Student: An aspartate beside a pair of valines stands out at the site on our target, a DUF952 domain-containing protein from Halobacteria.

The target sequence is: MAYIAHILAPADWETFEQTEEYRPASLDEQGFVHCSKLGQIVVVADVAHAHRDEWVLLLLDESRLEAPVRYETNEDGGSSFPHVYGPLTLDAVVDSFDFERDQTGFRLPEGLLNYESVR

The starting minibinder, 73 residues long, is: SLAELARMMEETMAELHRMEAAGATPREQVDYQNEAMAEQKAAIRALPPEDRARGYEMLIEHSIEFFRFLAQQ

In silico complex, binder last:
Amino acid sequence: MAYIAHILAPADWETFEQTEEYRPASLDEQGFVHCSKLGQIVVVADVAHAHRDEWVLLLLDESRLEAPVRYETNEDGGSSFPHVYGPLTLDAVVDSFDFERDQTGFRLPEGLLNYESVR
Amino acid sequence: SLAELARMMEETMAELHRMEAAGATPREQVDYQNEAMAEQKAAIRALPPEDRARGYEMLIEHSIEFFRFLAQQ
């Protein structure tokens, strides 16, 4: 079992909860949803999400996703990232966390401690 | 330097092991890890530009190691 994560705006999470399906712009533009391994979350947030202080972190059970998940690297190499080739569905969401930036950057949510398995 | 960053990460893991053996809770370990990562990120920003990408990859590897350490408990 593998947990992966996705960071989204609170308003988008609210819509996702209501419609039970999440289709970000990347799905139309690139064909997949950008997700992260748990160890990648803080780096991704600091690089791509620092323009706002408040986000939602979703913890996803990869085995519950209906869409294919592919672990892909960019052309320059480095770590592979999980790309979900289809919409996220609500039944794959195991938990959600307020994910906030402070003066030192983004920090790991303490609630992740409830989930023992990380890969 | 990248070598100094690697030593910071090794020291962080060594301290986490000592804290766990002394009875530190997972919450205390996450709090310590968050503080350590803030220092490591500052060290990465201080690297020469050509080394920063490698520094961030090392941070990812370190974070994966931390989650693995938590999972053992």

How is each swap judged?

Tutor: By prediction: every structure and outcome here is computed rather than measured.

Student: The first round changes the binder from A to V at position 71, in helix 3. The alanine only grazes target E116 and V118. What happens?

Tutor: Predicted affinity falls, so the start remains the working design. The variant cannot be placed reliably, which leaves the cause open.

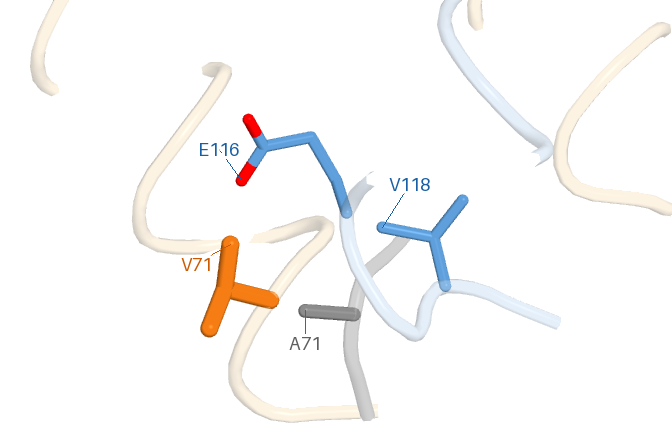
A to V at position 71, with the old side chain gray, the new one orange, and target E116 and V118 blue. Only one of the repeated predictions is pictured each time, with dashes for its possible hydrogen bonds; a bond that most other predictions lack is treated as absent in the text.

Student: What about E to D at position 57, in helix 3? The glutamate touches target G78 and hydrogen-bonds to S79.

Tutor: The swap is predicted to be tolerated, without gain, and E57 stays. Whether the shorter acid reaches that loop is uncertain, as no dependable pose emerges.

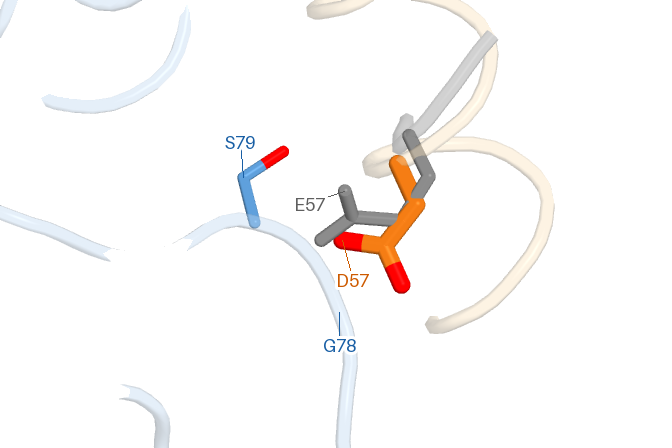
E to D at position 57, beside target G78 and S79.

Student: In helix 2, binder P26 rests against target L113. How does P to I at position 26 fare?

Tutor: It is predicted to weaken binding, so proline stays. There is no trustworthy model of the complex to explain why.

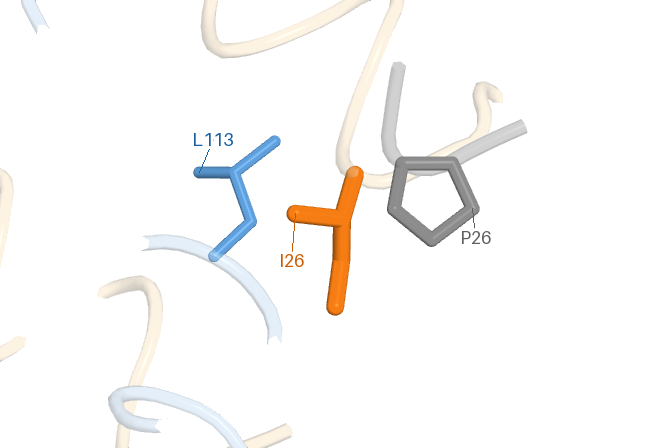
P to I at position 26, near target L113.

Student: Binder V30, one turn along, also touches target L113. What of V to W at position 30?

Tutor: Predicted affinity rises, and W30 joins the working design. It contacts target L108, P109, E110, L112, L113 and V118 and hydrogen-bonds to the L108 backbone. Covering this leucine-rich patch with a broad ring probably outweighs the packing lost between binder P26 and target L113, and between binder N34 and target L108.

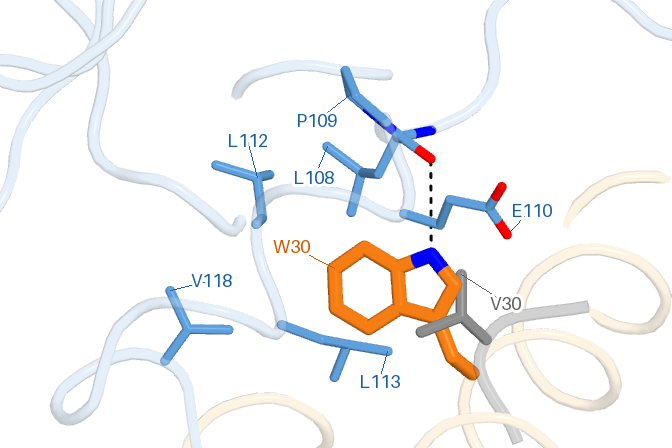
V to W at position 30, with target L108, P109, E110, L112, L113 and V118.

Student: Next is N to Q at position 34, in helix 2, where the asparagine lies against target R107.

Tutor: This variant is predicted to bind more tightly and is carried forward. Q34 hydrogen-bonds to the target's L108 backbone, while W30 gives up that bond. The extra methylene may supply the reach to take over.

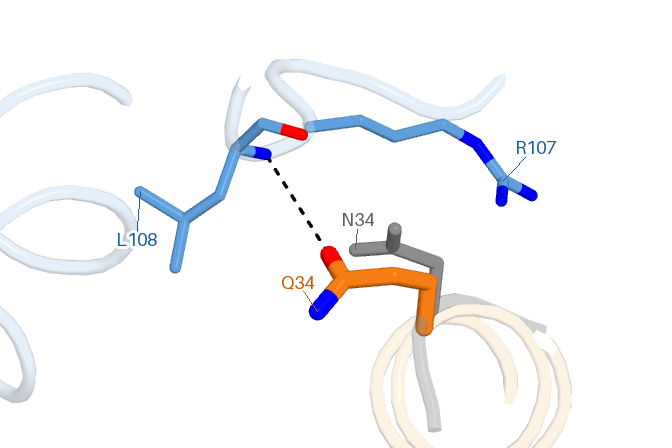
N to Q at position 34, with target R107 and L108.

Student: And F to W at position 67? That helix 3 phenylalanine sits among target L38, G39, L108 and V118.

Tutor: Predicted affinity falls sharply, so F67 remains. Tryptophan keeps L38 and L108 and reaches target E116, but loses G39 and V118. It seems too bulky to seat the same way.

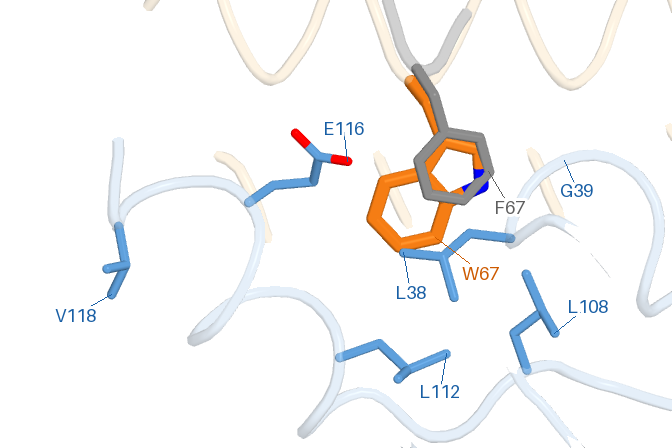
F to W at position 67, among target L38, G39, L108, E116 and V118.

Student: Binder M37, in helix 2, leans on target V42. What does M to A at position 37 do?

Tutor: It is predicted to be damaging and is dropped. Alanine makes no lasting target contact, and binder S63 loses its hydrogen bond to the target's G39 backbone. Methionine's length is probably needed to cover the valine.

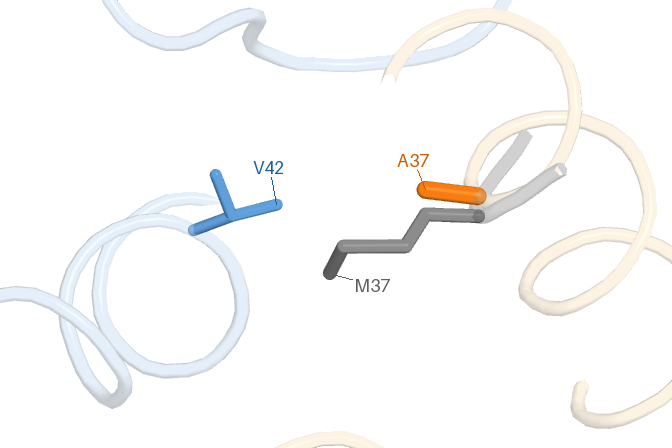
M to A at position 37, opposite target V42.

Student: How about R to K at position 27, in helix 2? The arginine touches target E110 and L113, forming a salt bridge with E110.

Tutor: Predicted affinity is about the same, and R27 stays. Lysine loses the packing but keeps the salt bridge, suggesting that either positive side chain serves.

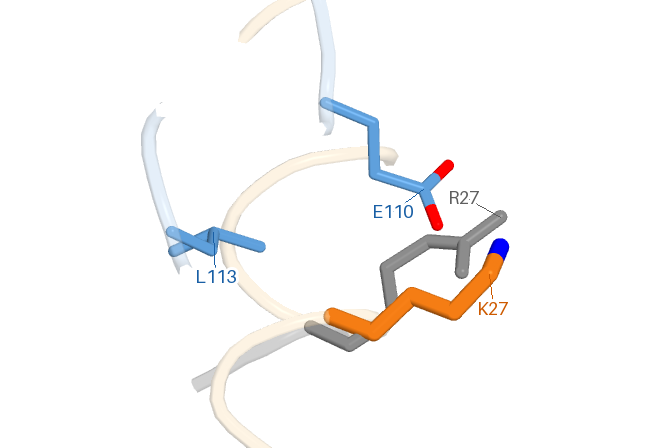
R to K at position 27, with target E110 and L113.

Student: This round pairs E to F at position 35 with A to M at position 71. The helix 2 glutamate forms a salt bridge with target R107, and the alanine brushes target S117 and V118.

Tutor: Predicted affinity is much lower, and neither is kept. The pose is unreliable. Phenylalanine cannot form that salt bridge and methionine might crowd the target's tail, but their effects cannot be separated.

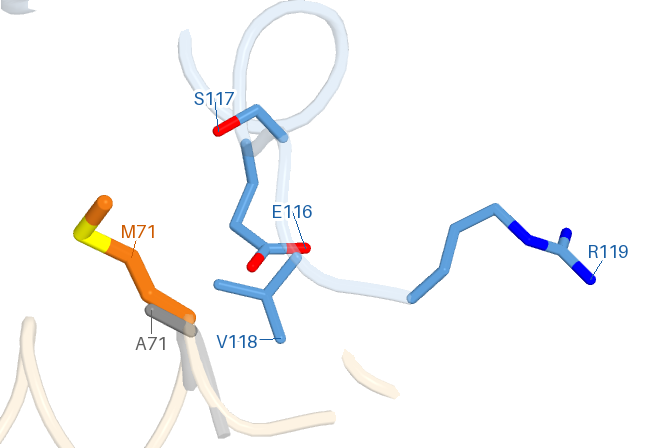
A to M at position 71, near target E116, S117, V118 and R119.

Student: Then S to T at position 63, in helix 3? The serine touches target G39 and hydrogen-bonds to its backbone.

Tutor: Predicted affinity hardly moves, so serine remains. Threonine touches G39 without the hydrogen bond, while binder A38 gains contact with target T104. These small changes may cancel.

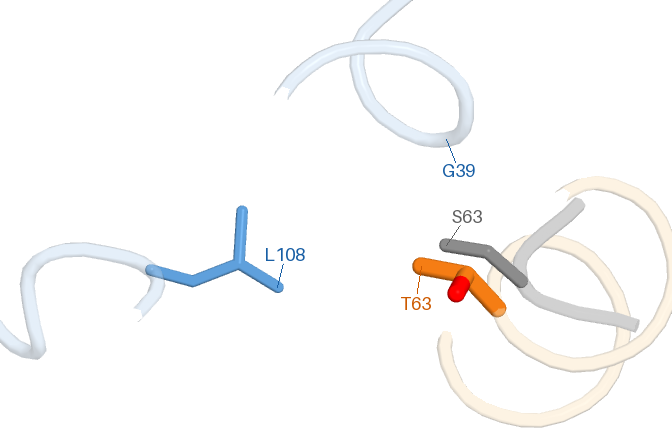
S to T at position 63, with target G39 and L108.

Student: Binder W30 now covers target L108, P109, E110, L112 and L113. What follows from W to L at position 30?

Tutor: The variant is predicted to bind more weakly, and W30 stays. Leucine reaches only L113. Binder Q34 gains packing with target R107 and L108, but binder K41 loses target V42 and F106, and binder I60 loses target Q40. Like valine, leucine appears too small to span the patch.

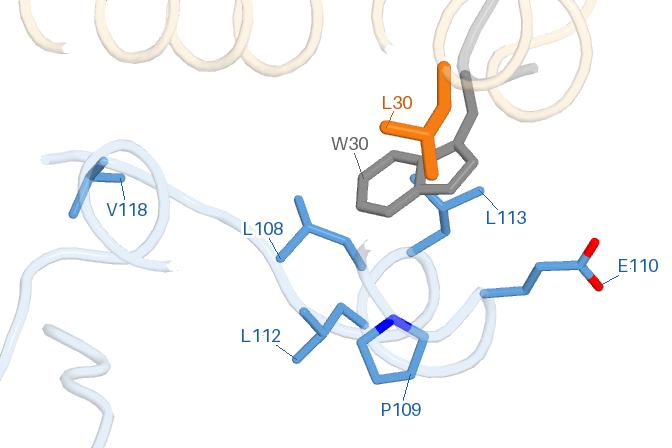
W to L at position 30, with target L108, P109, E110, L112 and L113.

Student: Now helix 3 takes I to M at position 60 and I to Q at position 64. I60 contacts target Q40 and V43, and I64 contacts target G39.

Tutor: Together they are predicted to strengthen binding, and both enter the working design. M60 keeps Q40 and V43 and adds target F81, while Q64 still touches G39. Flexible methionine reaching an aromatic ring may help, as may a polar side chain at 64, but neither is tested alone.

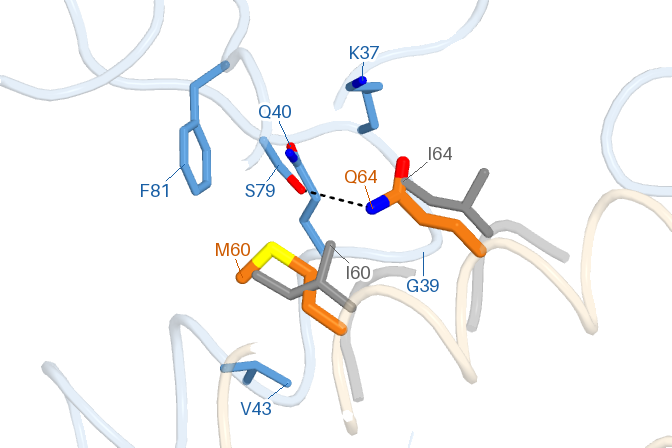
I to M at position 60 and I to Q at position 64, with target K37, G39, Q40, V43 and F81.

Student: What about R to P at position 45? This helix 2 arginine just skims target T104.

Tutor: Predicted affinity is essentially unchanged, and R45 is retained. Proline has no stable target contact. Binder K41 gains packing with target D46, while binder M37 and Y56 lose target V42 and V47 respectively, and S63 loses its hydrogen bond. Proline usually disrupts helices, but may cost little near this one's end.

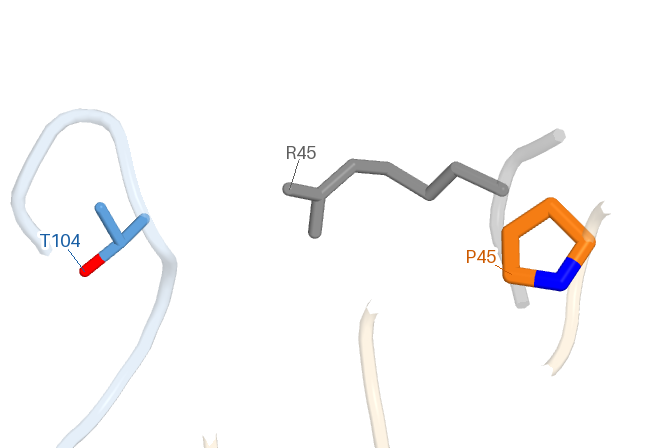
R to P at position 45, near target T104.

Student: And K to R at position 41, in helix 2? The lysine touches target V42, forms a salt bridge with D46, and hydrogen-bonds to the T104 and F106 backbones.

Tutor: Predicted affinity is higher, so R41 is adopted. It keeps all of those except the T104 bond. Binder E57 gains contact with target G78, and S63 loses its hydrogen bond to target G39. Arginine's broad charged group may bridge D46 and F106 better, though the contacts alone don't explain the gain.

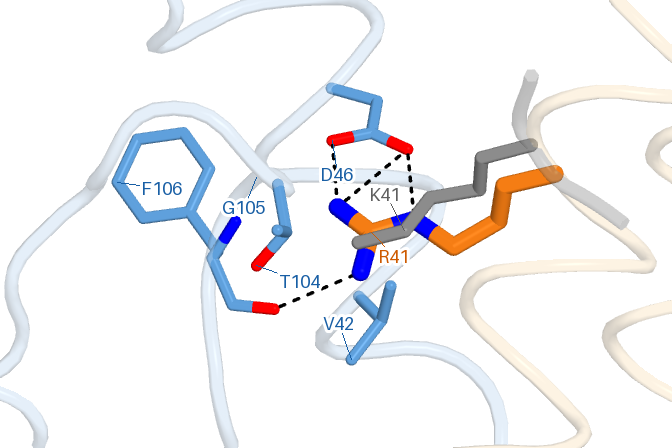
K to R at position 41, with target V42, D46, T104 and F106.

Student: Binder A71 now shares a backbone-to-backbone hydrogen bond with target R119. How does A to E at position 71 fare?

Tutor: Predicted affinity falls, and alanine stays. Glutamate loses that bond and only grazes target E116, S117 and R119. As with valine, a larger side chain may fit poorly beside the target's tail.

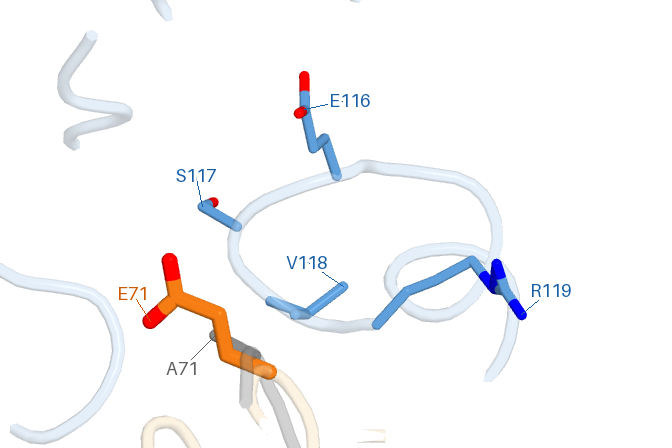
A to E at position 71, beside target E116, S117, V118 and R119.

Student: What about F to Y at position 67, where phenylalanine still contacts target L38, G39, L108 and V118?

Tutor: That is predicted to weaken binding, so it is discarded. Tyrosine keeps only L38 and G39, and binder L70 and A71 lose their contacts with target R119. Both this and tryptophan suggest a snug, nonpolar pocket.

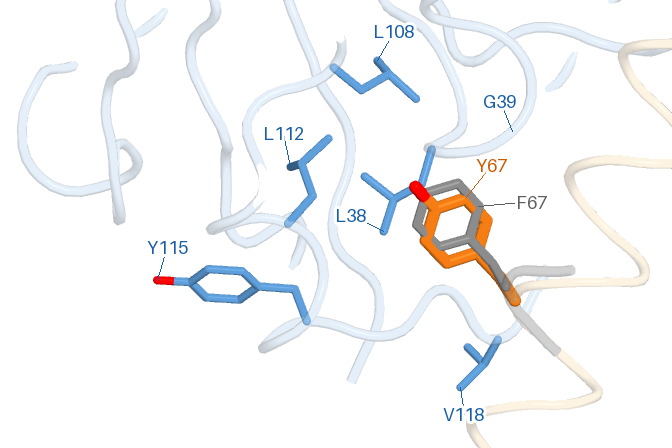
F to Y at position 67, among target L38, G39, L108 and V118.

Student: Which design comes out best overall?

Tutor: The one carrying W30, Q34, R41, M60 and Q64. Its interface is modelled with confidence, and its predicted affinity is far higher than the start's.

Its sequence is: SLAELARMMEETMAELHRMEAAGATPREQWDYQQEAMAEQRAAIRALPPEDRARGYEMLMEHSQEFFRFLAQQ

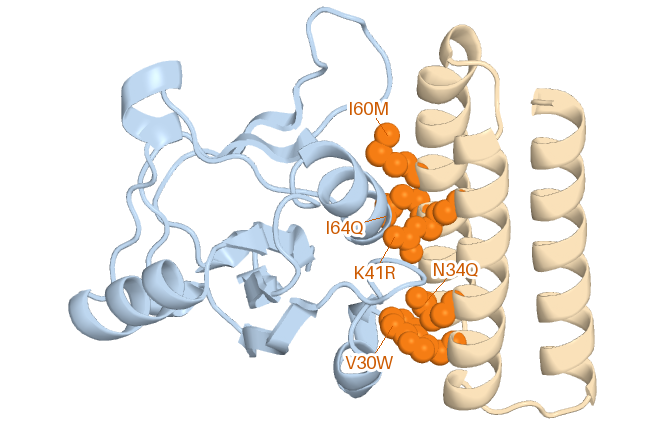
The final complex, with the target pale blue, the binder pale orange, and side chains that differ from the start as orange spheres.

Student: So what does this target want from a binder?

Tutor: The predictions favor nonpolar side chains sized to each patch: tryptophan at 30 across target L108, L112 and L113, methionine at 37 against V42, and phenylalanine at 67 by L38 and G39. They favor methionine at 60, reaching target F81, together with glutamine at 64.

Among polar residues, they prefer arginine at 41 facing target D46, and accept arginine or lysine at 27 facing E110. Glutamine is preferred to asparagine at 34, although its hydrogen bond is absent from the final model.

They argue against shrinking binder residues 30 or 37, enlarging 67 or 71, and putting isoleucine in place of proline at 26.